Designing a nanobody against a Clostridium DUF3343 protein

A phenylalanine near the target's N-terminus was the only aromatic residue in this site, a surface of helix and strand where isoleucines mixed with polar and charged side chains. The target was a DUF3343 domain-containing protein from Clostridium, possibly just one domain of it, and the binder was a 117-residue nanobody.

Target sequence: METYENEFIIVFQSYNQAMLLYSELIKMGCKVQMVSTPCNLTKGCSQSITFSTIDIRKIIDALENNNMKVAGIYKIIKNNNYVNYIPIQRA

Starting nanobody: EVQLVESGGGLVQPGGSLRLSCVGSGRDTILLAAGWYRQAPGQEPEFLARIMLLGNTVYADSVKGRFTISRDLAKSTVYLQMDYLKPEDTAVYYCNALGVLEVEDAWGQGTQVTVSS

Predicted structure:
Amino acid sequence: METYENEFIIVFQSYNQAMLLYSELIKMGCKVQMVSTPCNLTKGCSQSITFSTIDIRKIIDALENNNMKVAGIYKIIKNNNYVNYIPIQRA
Amino acid sequence: EVQLVESGGGLVQPGGSLRLSCVGSGRDTILLAAGWYRQAPGQEPEFLARIMLLGNTVYADSVKGRFTISRDLAKSTVYLQMDYLKPEDTAVYYCNALGVLEVEDAWGQGTQVTVSS
């Protein structure tokens, strides 16, 4: 498990948003993973994309180029046995 | 670690305007989210505004319609445009921001705004 490389998570409003963005990010050469959305970040949609600091500008570009309104973007903070999510973008 | 420096404060007459700037410096200075607070002597800090990564904004009711937060991600800079200033707006204004490599917000040292005739 390579949690050190992916410090951010995008929560989507639909599965189709996640699929569209994921395919574009792969074409752009980003190191992203599609994962199940953590329970404390969702009430419906269960797919998310994780990405690292190195790709953040590409992520911003892809979201803006697609005019994509995601449910949220969070910074992942791991401390001992806790995982915290700091919002850096909301719907 | 990111370092924040506010500027643009000063003395202004009631009804006047000021534009505050907050510049981040350091390694990887993308400001993921940023905001402004103010504090008058002997009072608790007051939240004013926050801007998120893709441009969404939130304002305190006390300044909505008079203050506008904006940013330039390429310049690692956050702005606060303050219009129709009142004597009650007199305070030290602080910016804060979450840098891309940080686990908590950094804070600037503050800039004084004084609204007086």

All structures were computed, and every effect described here came from a model's assessment of the predicted interface, with nothing measured. Numbering runs sequentially along each chain, not by an antibody scheme.

At the start, the nanobody's CDR1 touched the target's Phe8, Arg57 and Ile88. CDR2 hydrogen-bonded to the target's Ile88 and Gln89 and reached Ile60 and Leu63 on a helix, while CDR3 met its Phe8, Thr53, Lys75 and Ile77. Each round made changes to the best nanobody so far, called the reference.

Round 1 changed Ile30 to Ala and Leu54 to Ile, and predicted binding was greatly reduced. Ile30 had rested on the target's Arg57, and Leu54 on its Leu63 and Gln89. Alanine has less reach and isoleucine branches closer to the backbone, but the model could not place this variant reliably, so contacts offered no explanation. The start remained the reference.

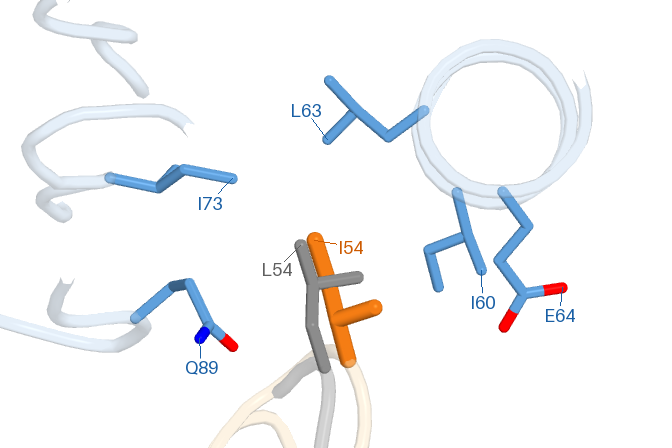
Leu54 to Ile near the target's Ile60, Leu63 and Gln89, with the old side chain gray, the new one orange and target residues blue. In every panel, a dashed line is a polar contact in that particular model; the discussion ignores those that don't recur across predictions.

In round 2, Leu32 to Phe with Val100 to Gln was expected to hurt. Phe32 kept the target's Phe8 but traded Ile88 for Ile56. Val100 had lain against the target's Phe8 and Thr53 and hydrogen-bonded through its backbone to Lys75, whereas Gln100 held no lasting contact. The binder's Val103 also left the target's Ile77. A polar amide may have suited this greasy spot poorly. Neither change was kept.

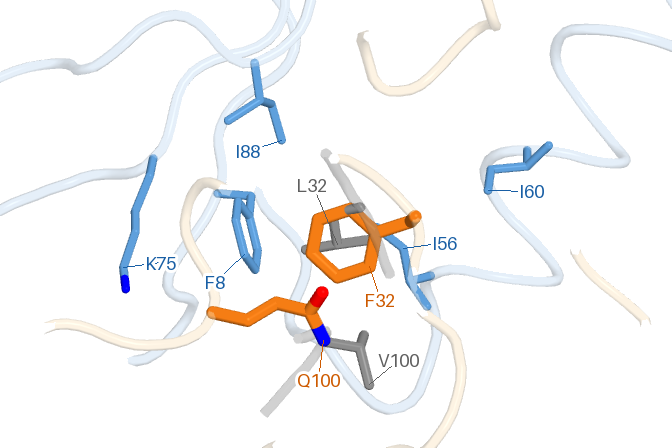
Leu32 to Phe and Val100 to Gln by the target's Phe8, Ile56, Lys75 and Ile88, with the old binder laid onto the new pose.

Round 3 paired Leu32 to Phe with Leu98 to Tyr, which was predicted to be very harmful. Leu32 had sat against the target's Phe8 and Ile88, while Leu98 only grazed its Lys75, Ile86 and Ile88. The rings may have crowded that area, though no trustworthy complex emerged to show it. Both were dropped.

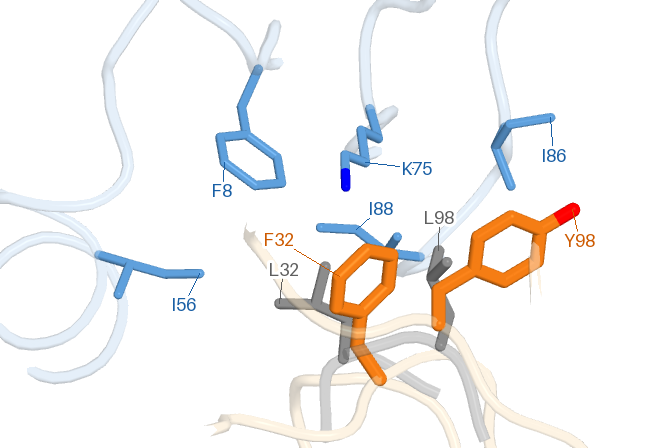
Leu32 to Phe and Leu98 to Tyr near the target's Phe8, Lys75, Ile86 and Ile88.

Ala33 to Thr and Met52 to Phe, in round 4, were expected to enhance affinity. Thr33 brushed the target's Ile88, where alanine had made no lasting contact. Phe52 preserved methionine's packing on the target's Ile88 and Gln89 and added Arg90. A flat ring can lie along an arginine side chain, which plausibly contributed, although neither change was tested alone. This became the reference.

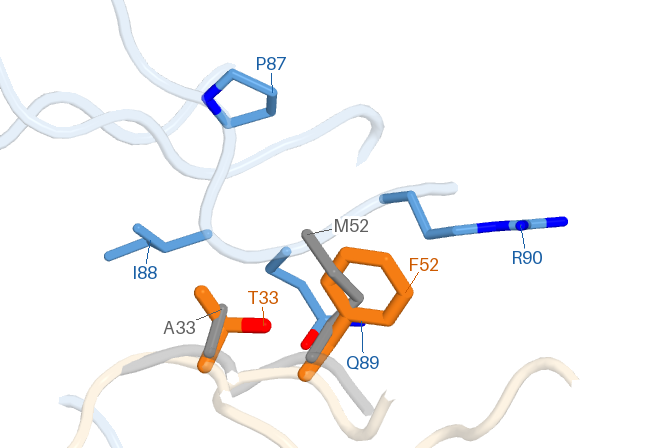
Met52 to Phe and Ala33 to Thr beside the target's Ile88, Gln89 and Arg90.

Round 5 changed Asn56 to Gln and Val58 to Trp, leaving predicted binding essentially unchanged. Gln56 retained the hydrogen bond to the target's Gln89, added others to the backbone of Arg90 and Ala91, and leaned on Arg90. Trp58 lay against that arginine as valine had. The added contacts did not explain the flat result, and the reference stayed.

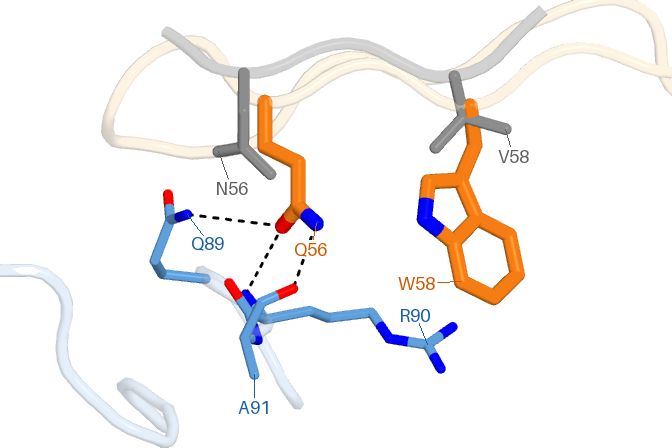
Asn56 to Gln and Val58 to Trp by the target's Gln89, Arg90 and Ala91.

With Leu54 to Gly and Leu101 to Arg in round 6, predicted binding fell sharply. Gly54 still bonded through its backbone to the target's Gln89 but gave up leucine's packing on Ile60, Leu63 and Gln89, and the binder's Asn56 lost its hydrogen bond. Arg101, like the leucine before it, only skimmed the target. Uncovering the hydrophobic helix face seemed the likelier cost, and the pair was discarded.

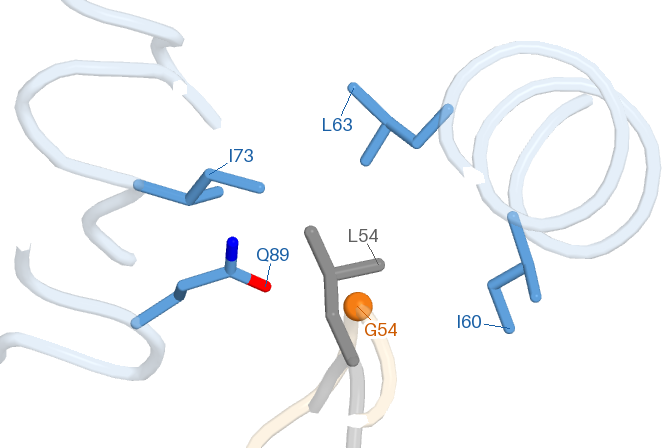
Leu54 to Gly near the target's Ile60, Leu63 and Gln89.

Round 7 brought Ile30 to Phe and Val100 to Leu, together expected to help. Ile30 had by then only grazed the target's Ile56 and Arg57, and Phe30 packed against both. Leu100 kept valine's contacts with the target's Phe8, Thr53 and Lys75 and also reached Ile56, while the binder's Leu101 settled onto Thr53. The larger hydrophobic side chains apparently covered the helix more fully. Both entered the reference.

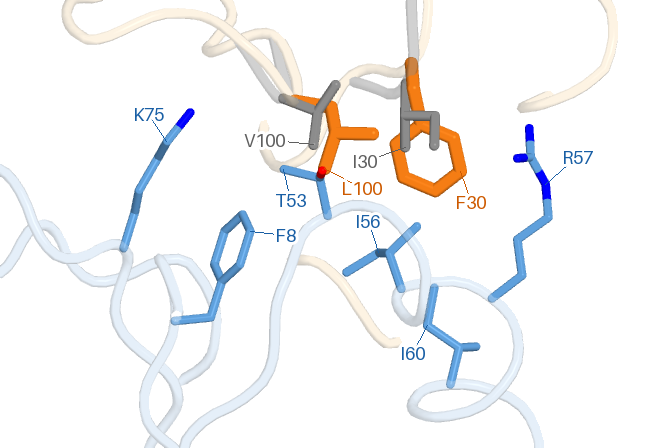
Val100 to Leu and Ile30 to Phe by the target's Phe8, Thr53, Ile56 and Arg57.

Round 8 combined Leu54 to Met, Val58 to Asp, Glu102 to Asp and Asp105 to Pro, and predicted binding was improved. The longer, flexible Met54 kept leucine's contacts and extended to the target's Glu64. Asp58 added a salt bridge to the target's Arg90, which valine could only lean on. Asp102 preserved a backbone hydrogen bond to the target's Lys75, and position 105 stayed clear of the interface. The binder's Thr57 also gained a backbone bond to the target's Arg90, and its Leu98 met Ile86. The credit could not be divided, and all four were carried forward.

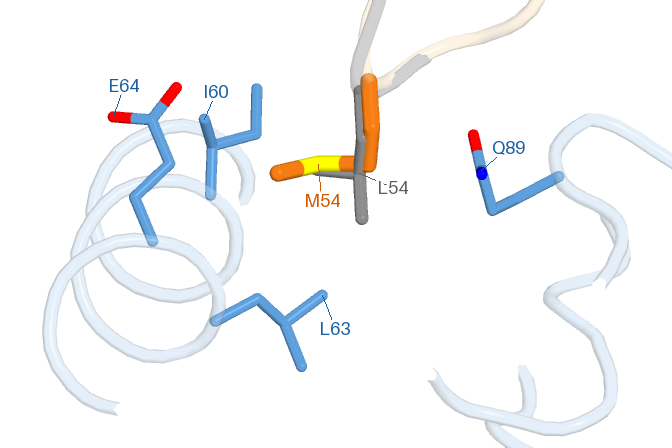
Leu54 to Met beside the target's Ile60, Leu63, Glu64 and Gln89.

In round 9, Phe30 to Leu and Met54 to Leu were expected to reduce affinity. Phe30 now spanned the target's Ile56, Arg57 and Ile60, but Leu30 reached only Ile56. Leu54 lost the target's Glu64, and the binder's Leu53 and Leu98 shed contacts too. Both replacements were hydrophobic, suggesting that reach along the helix mattered as well. The reference stood.

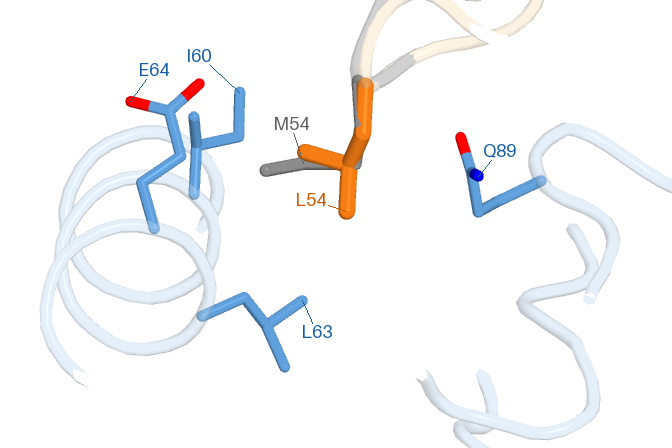
Met54 to Leu near the target's Ile60, Leu63, Glu64 and Gln89.

Leu32 to Tyr and Phe52 to Asn, in round 10, were expected to hurt badly. Leu32 had nestled among the target's Phe8, Ile56 and Ile88, and Phe52 had covered its Ile88, Gln89 and Arg90. Bringing polar groups to this largely oily surface may have been costly, but the predicted placement was too uncertain to tell. Neither was retained.

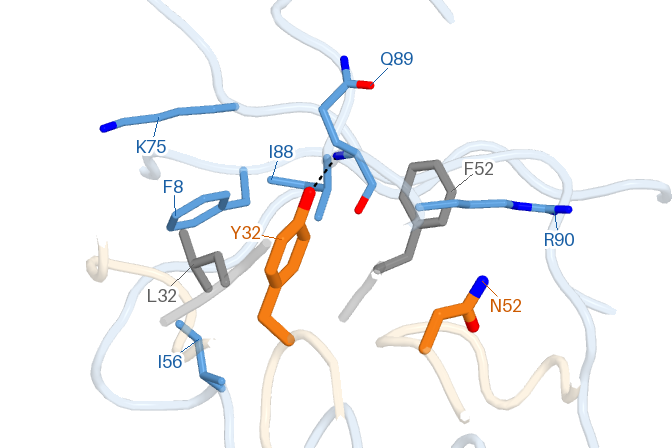
Leu32 to Tyr and Phe52 to Asn by the target's Phe8, Ile56, Ile88 and Arg90.

Round 11 changed Phe30 to Gly and Thr57 to Ser, and predicted binding was reduced. Ser57 maintained the backbone bond to the target's Arg90, whereas Gly30 lost hold of the helix entirely. The binder's Leu32, Leu100 and Leu101 each lost some packing, so the ring may also have steadied neighboring side chains. The variant was set aside.

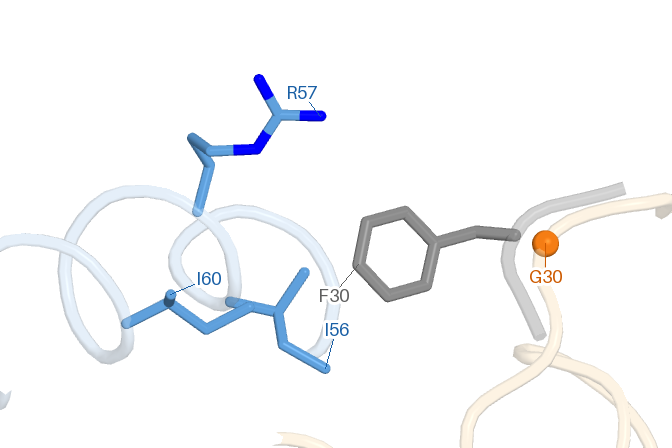
Phe30 to Gly near the target's Ile56, Arg57 and Ile60.

For round 12, Leu53 to Ser with Leu100 to Ala was expected to reduce affinity severely. Ser53 hydrogen-bonded to the target's Ile88 and Gln89 but lost leucine's packing on Ile56, Ile60 and Ile88. Ala100 kept only the backbone bond to the target's Lys75, and the binder's Phe30 slipped off Ile56 and Arg57. Hydrogen bonds apparently could not make up for the missing hydrophobic bulk, and both leucines stayed.

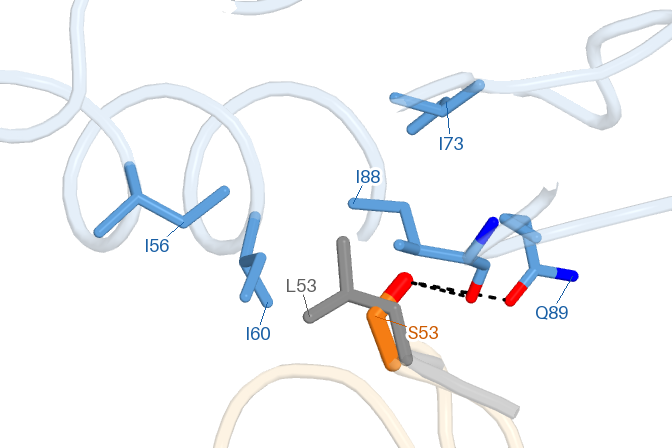
Leu53 to Ser beside the target's Ile56, Ile60, Ile88 and Gln89.

Round 13 tried Leu53 to Tyr and Leu101 to Asn, a pair predicted to be strongly harmful. Tyr53 still met the target's Ile56 and Ile60 and paired with the Ile88 backbone, but lost the packing on Ile88 and the bond to Gln89. Asn101 merely brushed the target's Thr53, and the binder's Phe30 and Leu32 lost helix contacts. Tyrosine may have been too bulky between helix and strand. The reference was unchanged.

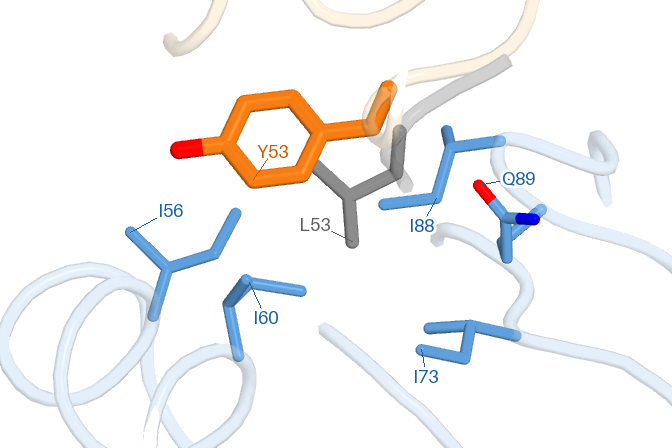
Leu53 to Tyr near the target's Ile56, Ile60, Ile88 and Gln89.

After Leu32 to Phe and Leu100 to Ile in round 14, predicted binding was much reduced. Phe32 touched the same residues as leucine, but Ile100 lost the target's Phe8 and Ile56, keeping Thr53 and Lys75. The binder's Phe30 came off the target's Ile56 and Arg57, although its Asp28 gained a salt bridge to that arginine. Side-chain shape probably mattered at one or both positions, and neither change survived.

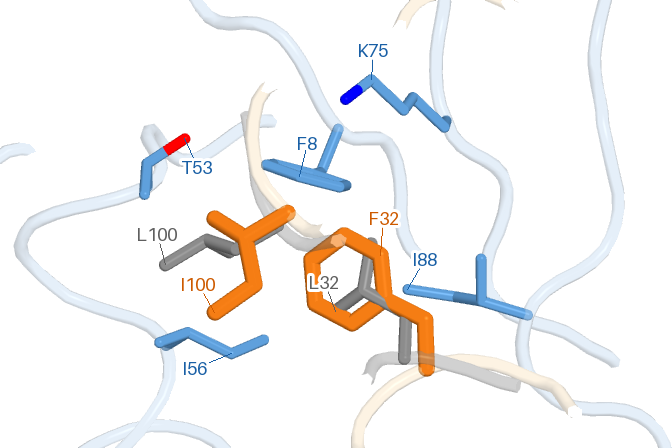
Leu32 to Phe and Leu100 to Ile by the target's Phe8, Thr53, Ile56 and Ile88.

Round 15 made Met54 to Phe and Leu100 to Glu, which were expected to hurt considerably. Phe54 reproduced methionine's contacts. Glu100 still touched the target's Ile56 and formed a salt bridge with Arg57, but abandoned Phe8, Thr53 and Lys75. That pointed to the charge at 100 as the likelier problem, without clearing Phe54. Both were rejected.

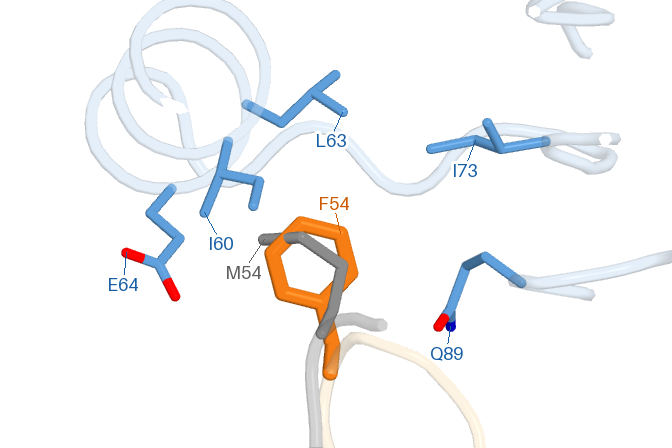
Met54 to Phe beside the target's Ile60, Leu63, Glu64 and Gln89.

In round 16, Leu32 to Val and Asn56 to Trp greatly reduced predicted binding. The shorter Val32 held the target's Ile88 but no longer reached Phe8 or Ile56. Trp56 exchanged the hydrogen bond to the target's Gln89 for packing on Lys69, Arg90 and Ala91. Those peripheral contacts seemingly could not replace central ones, and the reference held.

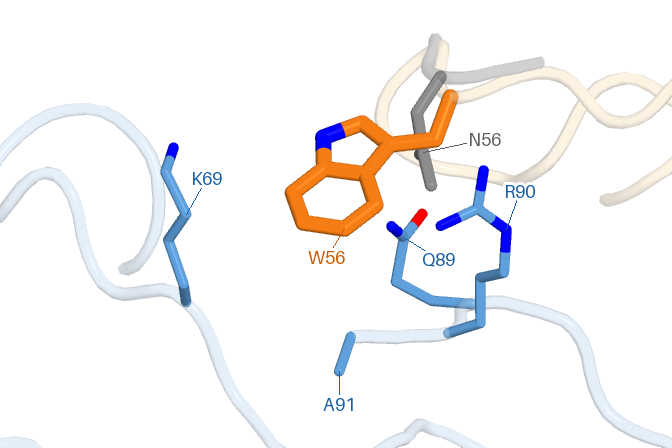
Asn56 to Trp near the target's Lys69, Gln89, Arg90 and Ala91.

Round 17 changed Asn56 to Gly and Leu100 to Gly and was predicted to be highly harmful. Gly56 lost the bond to the target's Gln89. Gly100 gave up all of leucine's packing, and its backbone bonded to the target's Thr53 instead of Lys75. The missing side chains and added loop flexibility could both have contributed. Neither was adopted.

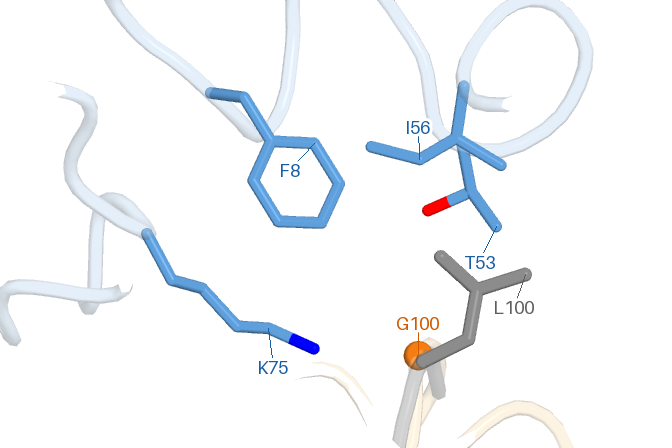
Leu100 to Gly by the target's Phe8, Thr53, Ile56 and Lys75.

The best design was the round 8 nanobody, which accumulated the changes from rounds 4, 7 and 8. Its modelled interface was confident, and its predicted binding was far better than the start's.

Final nanobody: EVQLVESGGGLVQPGGSLRLSCVGSGRDTFLLTAGWYRQAPGQEPEFLARIFLMGNTDYADSVKGRFTISRDLAKSTVYLQMDYLKPEDTAVYYCNALGLLDVEPAWGQGTQVTVSS

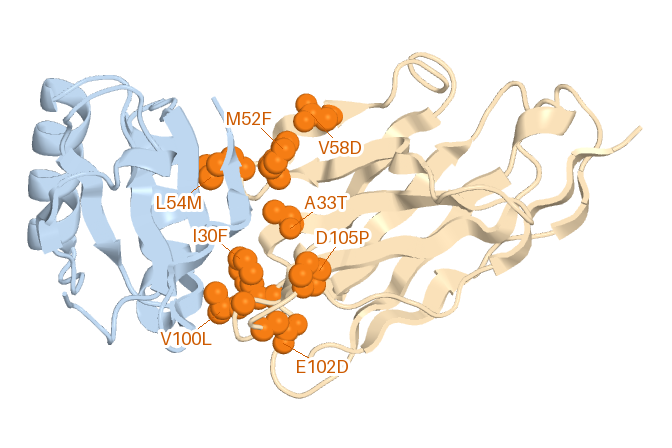
The whole final complex, with the target pale blue, the binder pale orange and side chains that differ from the start as orange spheres.

With the caution that changes always came in groups, the predictions favored well-fitted hydrophobic cover over the target's Phe8, Ile56, Ile60 and Ile88. Leucines at binder positions 32, 53 and 100 supplied its center. Around them, the preference was for Phe30 along the helix, a long side chain such as Met54 reaching the target's Leu63 and Glu64, and Phe52 over its Ile88 to Arg90 stretch.

The favored polar contacts were backbone hydrogen bonds from binder positions 53 and 54 to the target's strand at Ile88 and Gln89, and from 100 and 102 to its Lys75. An amide at binder position 56 suited the target's Gln89, and an acid at 58 complemented its Arg90. The things to avoid were shrinking the hydrophobic side chains, putting rings at 32 or 53, and placing polar or charged groups at 53 or 100, even when they offered a new hydrogen bond or salt bridge.